# Designing a minibinder against NrdR

The target is the transcriptional repressor NrdR from Actinobacillus pleuropneumoniae serotype 3.

Target sequence: MRCPFCAAEETKVVDSRLAADGYQIRRRRECTSCKERFTTFESAELVVPYVIKNNGNRVPSDANKLRVSLSRALEKRPVSADDLEKAISKIIIQLQSTGEREVPSKLVGSLAMDALKQLDKVAYIRFASVYLSFDDIEEFTKEIEKLRE

Starting binder: SPYERYRDAVVRFVRTALSEDPRLPEALARFDEYDAEMEAAVERRAAEEGDPSSENKARIFEKLLIYYAAQL

Predicted starting complex, target first:
């Protein structure tokens, strides 16, 4: 880690301790060049990743886009707004738990499919039907076998 | 045929998903009617287009399934 005082490239840890009820690691560091000491904190980074589209474009994860897509599949289905919002929140948390700054759009689609499977079987079928491919029959057959659980 | 295997797998997927919910017996019954309608329509449209290939039949089937799934 670079020294904040003289910009030397090497500093060494001279002490490490838990802080903030164990949510952070507090470290004392010493620059090997100028001998100045400073404190750093290490904590979890919880970010909502960007989505990499099939064309290579990256867009921010967007709860409103998820809401539109899921709402379309749930048209005229008996699913409450509260249950829809809980499903959206769960997808966002799952994306955060990857620890990645970028995720493929296929992952977002897969998480949406899992959410719809739990919410409403007709909506699940509607969503899946848009993504069926004759060229991928073996992958589709694997998804069918999972339905028996 | 490759198309027939594909159609049968997709039909099984839909029937399985609908049958897991005991509140959906009417949707399952409607799908049985739609399945028969789709099978006939795929054969008719492929003949009209002069293209009986599995690839073309699958494409016709996929479009019909999107339409009928919206009707469930």
């Amino acid at each position: 880690m670079r020294c904040p005082f003289c910009a030397a490239e090497e500093t060494k840890v001279v002490d490490s301790r838990l802080a903030a009820d164990g949510y952070q690691i507090r470290r004392r560091r010493e620059c090997t060049s100028c001998k100045e000491r400073f404190t750093t904190f290490e904590s979890a980074e919880l970010v909502v990743p960007y989505v990499i589209k099939n064309n290579g474009n990256r867009v921010p994860s967007d709860a409103n886009k998820l809401r539109v897509s899921l709402s379309r599949a749930l048209e005229k289905r008996p699913v409450s707004a509260d249950d829809l919002e809980k499903a959206i929140s769960k997808i966002i948390i799952q994306l955060q738990s990857t620890g990645e700054r970028e995720v493929p759009s296929k992952l977002v689609g897969s998480l949406a499919m899992d959410a719809l499977k739990q919410l409403d079987k007709v909506a699940y079928i509607r969503f899946a039907s848009v993504y069926l491919s004759f060229d991928d029959i073996e992958e589709f057959t694997k998804e069918i076998e999972k339905l028996r659980e | 045929s490759p198309y027939e295997r594909y159609r049968d797998a997709v039909v099984r997927f839909v029937r399985t998903a609908l049958s897991e919910d005991p509140r959906l017996p009417e949707a399952l019954a409607r799908f049985d009617e739609y399945d028969a309608e789709m099978e006939a329509a795929v054969e008719r449209r492929a003949a009209e287009e002069g293209d009986p290939s599995s690839e073309n039949k699958a494409r016709i089937f996929e479009k019909l399934l999107i339409y009928y799934a919206a009707q469930l």

None of these binders has been made or tested; every structure and binding effect is a prediction.

## The two contact helices

Round 1. In the starting design, our first incumbent, binder L18 rests on target I125 and binder L65 on target S129. Does L18->I/L65->M strengthen the binder's hold?

Result: No, predicted binding gets far weaker, with no reliable bound arrangement. Both replacements are hydrophobic, so shape may matter at one or both sites.

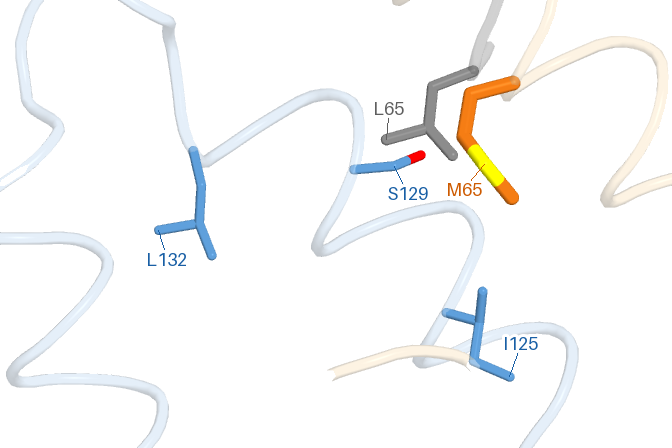
L65->M near target I125, S129 and L132, with the old side chain gray, the new one orange and target residues blue. Only one of the repeated predictions is pictured each time, with dashes for its possible hydrogen bonds; a bond that most other predictions lack is treated as absent in the text.

Round 2. Binder A58 lies against target F134, whose backbone hydrogen-bonds with binder E62. Does A58->D/E62->L enhance affinity over the incumbent?

Result: No, predicted affinity is greatly diminished, and the binder's placement becomes uncertain. A carboxylate beside the target's aromatic ring may be costly.

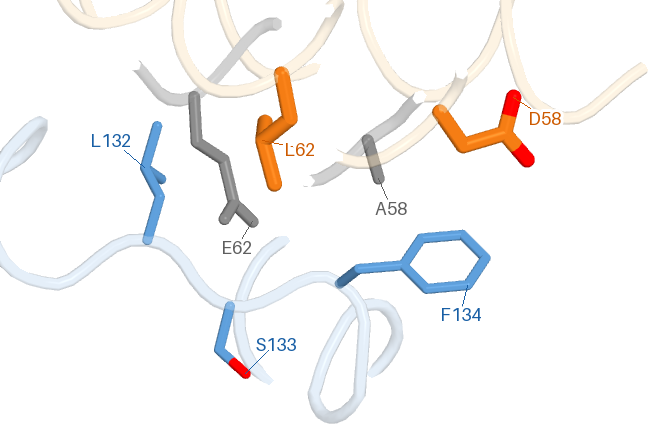
A58->D/E62->L overlaid on the incumbent's pose, beside target L132, S133 and F134.

Round 3. Binder F13 nestles among target Y124, I125, A128, F140, I144 and L147, and binder T16 also meets that leucine. Tighter or looser after F13->K/T16->F?

Result: Far looser in the prediction, with no convincing complex. Lysine probably suits this hydrophobic pocket poorly, though added bulk at binder position 16 could also hurt.

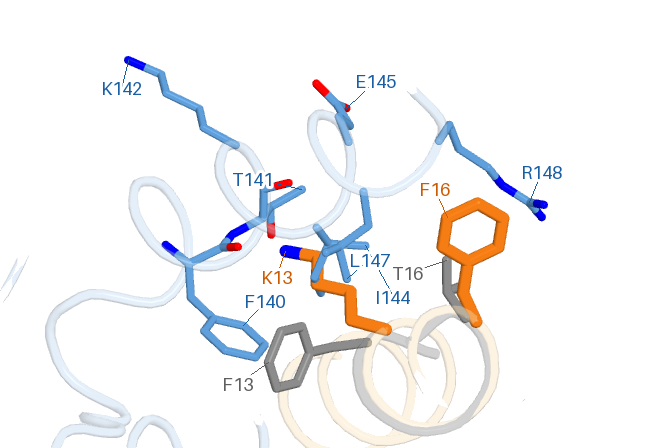
F13->K/T16->F overlaid on the incumbent's pose, near target F140, I144 and L147.

Round 4. Binder Y6 contacts target S133, F134 and I137, while binder loop residue L24 touches target V122. Does Y6->H/L24->V strengthen binding?

Result: No, modelled binding is much weaker, and no clear docking emerges. Both side chains shrink, plausibly covering less hydrophobic surface.

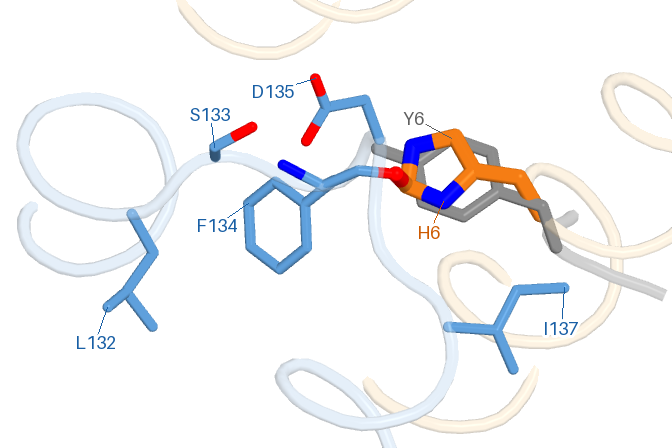
Y6->H beside target S133, F134 and I137.

Round 5. Binder S54 touches target F134, and binder E62 bonds to that residue's backbone. Does S54->V/E62->T enhance affinity?

Result: No, predicted affinity is comparable, so the incumbent stays. Binder V54 meets target I137, and binder T62 leans on target F134. The hydrogen bond seems replaceable, perhaps because new packing compensates.

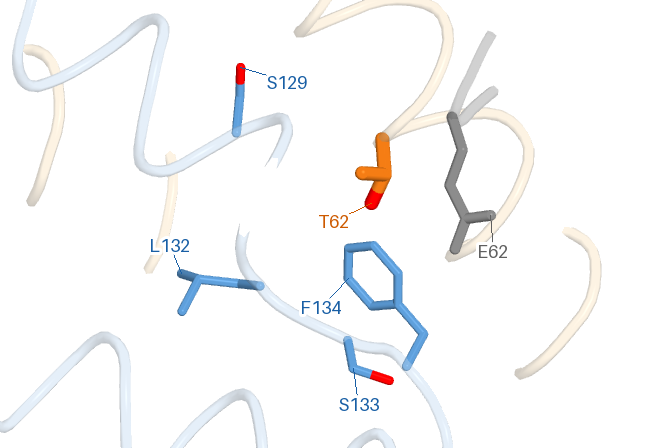
E62->T near target S129, S133 and F134.

Round 6. Binder Y3 grazes target F134, and binder A17 sits against target I125. Tighter or looser after Y3->K/A17->F?

Result: Much looser as modelled, with no settled position on the target. Phenylalanine may overfill a space suited to alanine, although the lysine's effect cannot be separated.

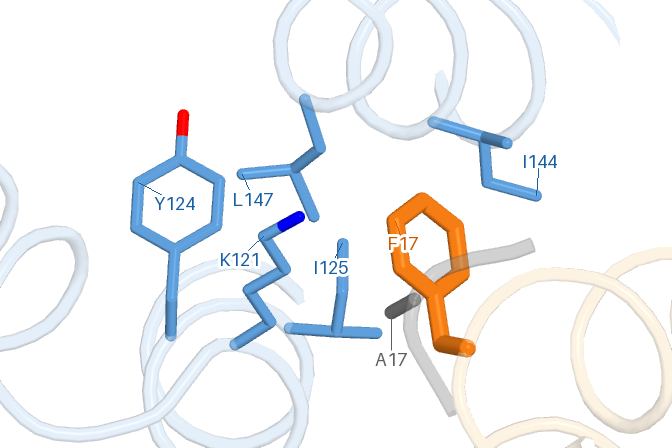
A17->F among target K121, Y124 and I125.

## The third helix and the interface edges

Round 7. Binder S54 touches target F134, while the binder's terminal L72 brushes target R77, V122, I125 and R126. Does S54->T/L72->K strengthen the hold?

Result: No, predicted binding weakens sharply, leaving the complex ill defined. The two target arginines might repel the incoming lysine.

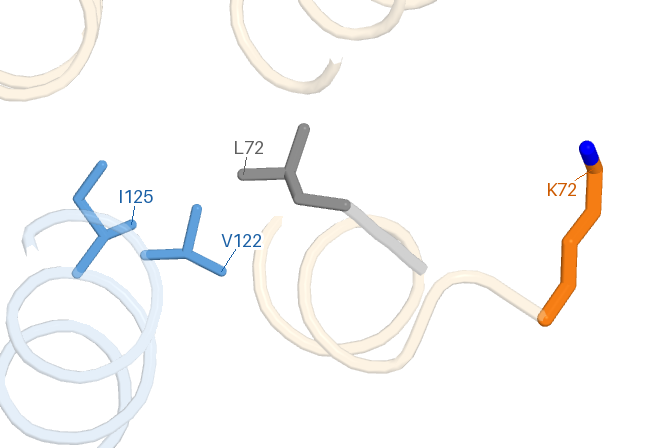
L72->K overlaid on the incumbent's pose, near target V122 and I125.

Round 8. Binder E20 forms a salt bridge with target K121 and touches target L147; binder E62 bonds to the target's F134 backbone. Does E20->P/E62->Y enhance affinity?

Result: No, computed affinity falls steeply, and no dependable contacts can be assigned. Proline removes the charge and may distort the loop, while tyrosine could crowd the interface.

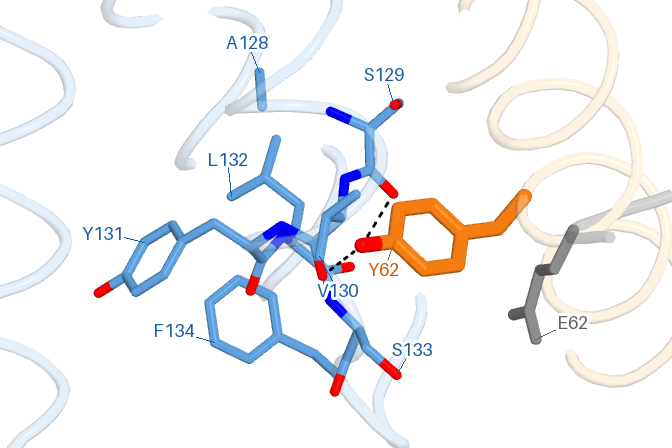
E62->Y beside target S129, L132 and F134.

Round 9. Binder S54 meets target F134, and the backbone of binder A70 hydrogen-bonds to target R126. Tighter or looser after S54->P/A70->Q?

Result: Far looser by prediction, with the docking unresolved. Proline might disturb the third helix, or glutamine might prevent a close backbone approach.

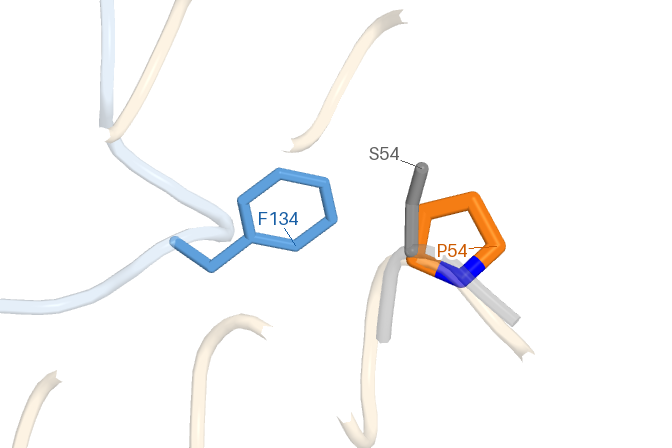
S54->P overlaid on the incumbent's pose, beside target F134.

Round 10. Binder I66 covers target S129 and V130, while binder A69 touches target R126 and bonds to it through its own backbone. Does I66->N/A69->D strengthen binding?

Result: No, expected binding is far weaker, without a credible bound structure. Lost hydrophobic packing may outweigh any attraction between aspartate and arginine.

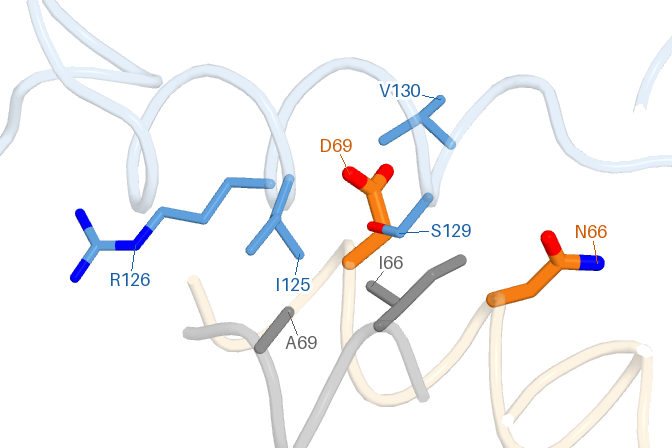
I66->N/A69->D overlaid on the incumbent's pose, near target R126, S129 and V130.

Round 11. Binder E62 bonds to the target's F134 backbone, and binder L72 skims the patch around target R77 and R126. Does E62->D/L72->K enhance affinity?

Result: No, predicted affinity is much diminished, and the binding geometry is unclear. The lysine shared with round 7 is a suspect, though neither round isolates it.

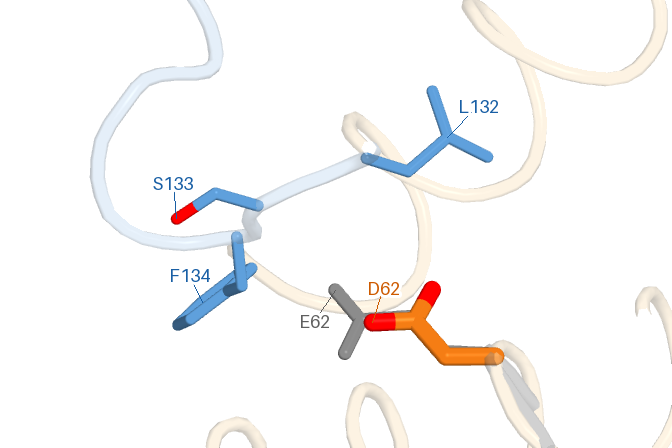
E62->D overlaid on the incumbent's pose, beside target L132, S133 and F134.

Round 12. Binder I66 rests on target S129 and V130, while binder L72 lightly contacts target V122 and its neighbors. Tighter or looser after I66->L/L72->F?

Result: Much looser as computed, with no trustworthy placement. The old contacts do not explain such a large loss from two hydrophobic swaps.

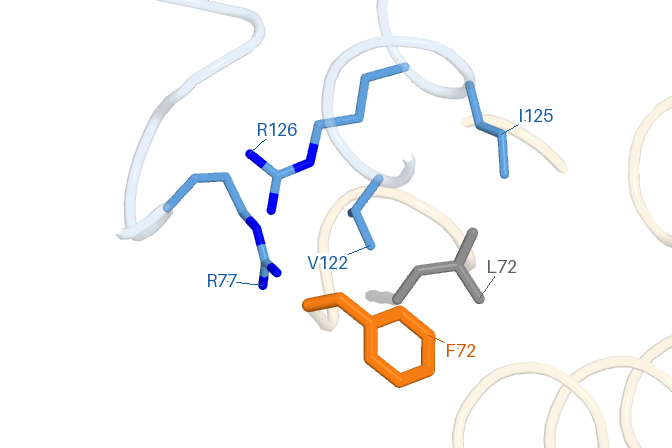
L72->F among target R77, V122, I125 and R126.

Round 13. Binder R12 grazes target I144, and binder E62 bonds to the target's F134 backbone. Does R12->I/E62->I strengthen the hold?

Result: No, predicted binding gets weaker. Binder I12 reaches target R148, and binder I62 meets target S129. Position 62 no longer engages target F134, as threonine did in round 5, which may contribute.

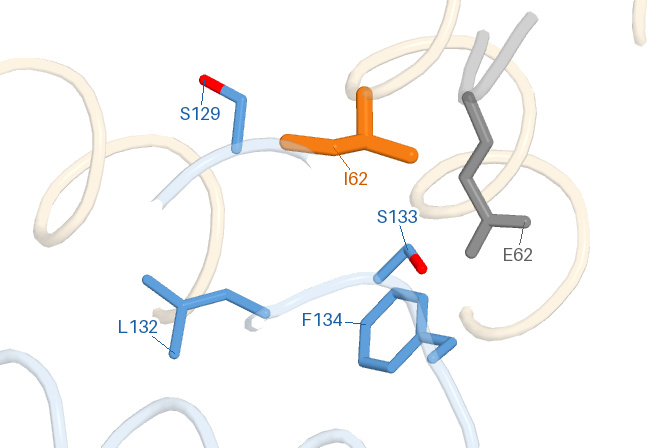
E62->I near target S129, L132 and F134.

Round 14. Binder A17 abuts target I125, and binder I66 covers target S129 and V130. Does A17->D/I66->E enhance affinity?

Result: No, modelled affinity drops heavily, and no definite complex forms. Both carboxylates would probably have to shed water against hydrophobic side chains, an expensive trade.

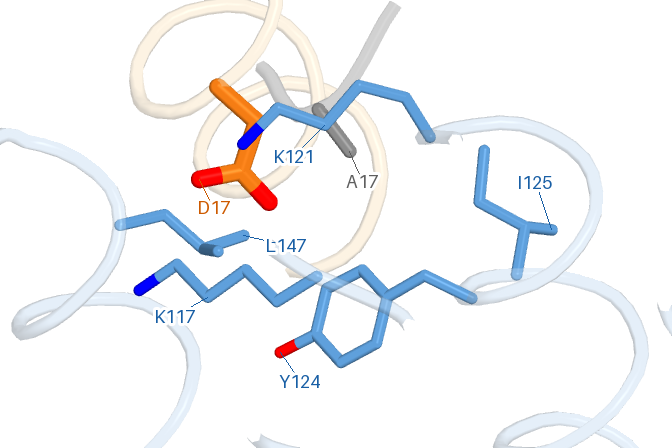
A17->D overlaid on the incumbent's pose, near target K121, Y124 and I125.

## The binder's loop and neighboring helices

Round 15. In the binder's loop, P22 has no lasting target contact, while L24 touches target V122. Tighter or looser after P22->G/L24->Y?

Result: Tighter in the prediction, and this becomes the incumbent. Binder Y24 spreads across target D120, K121 and V122 and hydrogen-bonds to that lysine's backbone. Tyrosine's broad ring and polar tip plausibly suit this partly charged edge, though glycine may help the loop adjust.

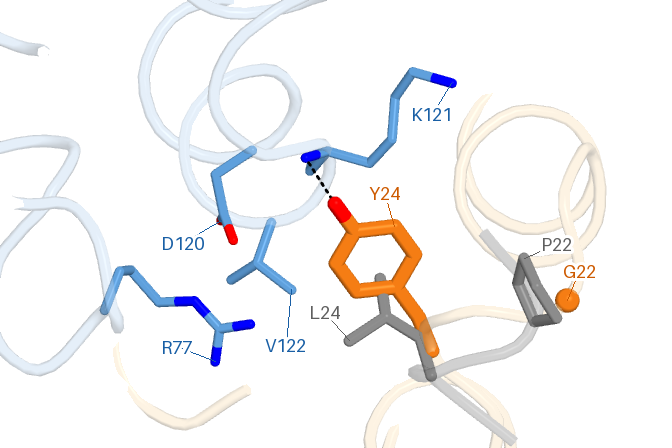
P22->G/L24->Y near target D120, K121 and V122.

Round 16. Binder Y6 contacts target S133, F134 and I137, while the newly adopted Y24 spans target D120 through V122. Does Y6->F/Y24->S strengthen binding?

Result: No, predicted binding is far weaker and the placement unreliable, so both tyrosines stay. Serine probably cannot cover the same patch, and losing the hydroxyl at binder position 6 may also matter.

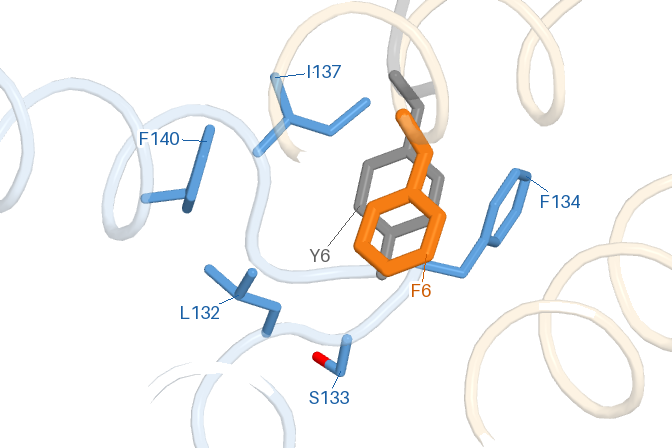
Y6->F beside target F134, I137 and F140.

Round 17. Binder A9 only brushes target I144, while binder I66 lies on target S129 and V130. Does A9->I/I66->L enhance affinity?

Result: No, computed affinity is comparable, and neither edit is kept. Binder I9 meets target I137, and binder L66 keeps isoleucine's partners. Leucine appears tolerable here, pointing toward L72->F in round 12, although the background differs.

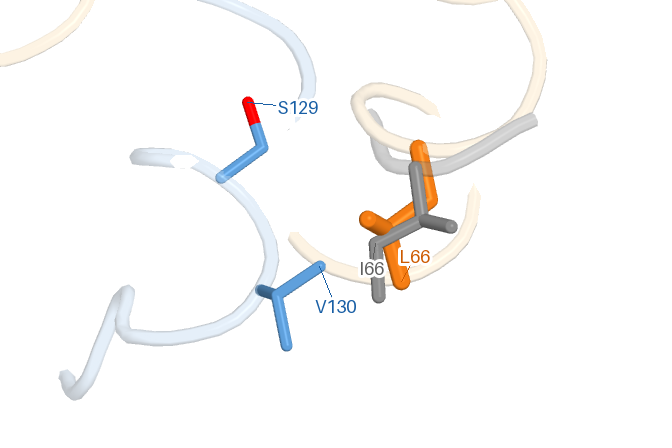
I66->L against target S129 and V130.

Round 18. Binder E20 makes a salt bridge with target K121, and binder E62 bonds to the target's F134 backbone. Tighter or looser after E20->Q/E62->D?

Result: Tighter as modelled, and both edits are kept. Binder Q20 lies against target K121 and L147, hydrogen-bonding to the latter's backbone. Binder D62 only skims target S133 and F134, while binder Y6 now bonds to that phenylalanine's backbone. Unlike glutamate, glutamine can donate a hydrogen bond, which may repay the lost salt bridge, but neither edit is isolated.

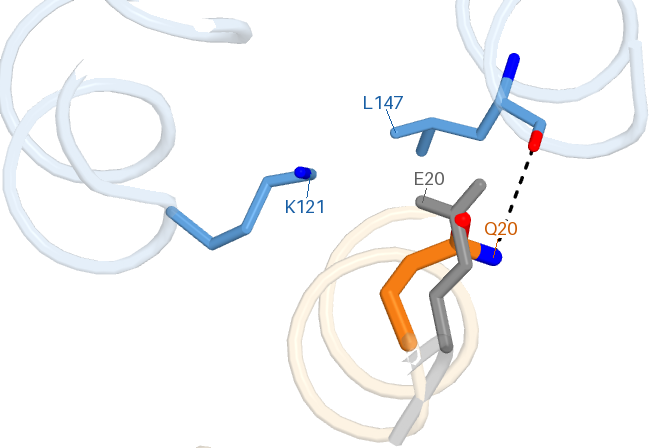
E20->Q with target K121 and L147.

## The whole interface

The best design carries E20->Q/P22->G/L24->Y/E62->D. It is predicted to bind far better than the start, with a confidently modelled interface.

Final binder: SPYERYRDAVVRFVRTALSQDGRYPEALARFDEYDAEMEAAVERRAAEEGDPSSENKARIFDKLLIYYAAQL

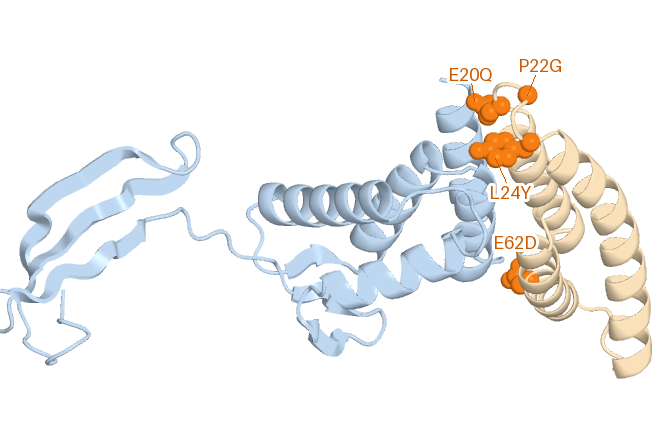
The final complex, with the target pale blue, the binder pale orange and the changed side chains as orange spheres.

The predictions favor a hydrophobic face on the binder's first helix, with F13 filling the pocket lined by target Y124, I125, F140, I144 and L147. Binder Y6 supplies a ring and a hydrogen bond at target F134, while binder V14, a small A17 and L18 gather around target I125.

In the binder's loop, they favor glutamine at 20 and tyrosine at 24, which combine packing with bonds to the target backbone, accompanied by glycine at 22. On its third helix, they favor leucine at 65, isoleucine or leucine at 66, and alanines at 58, 69 and 70, the last two offering their backbones to target R126. Binder position 62 need not keep its hydrogen bond.

Because the edits come in pairs, these preferences are inferences. The predictions argue against charge at binder positions 13, 17, 58 and 66, a bulky ring at 17, small side chains at 24, and lysine or phenylalanine in place of L72.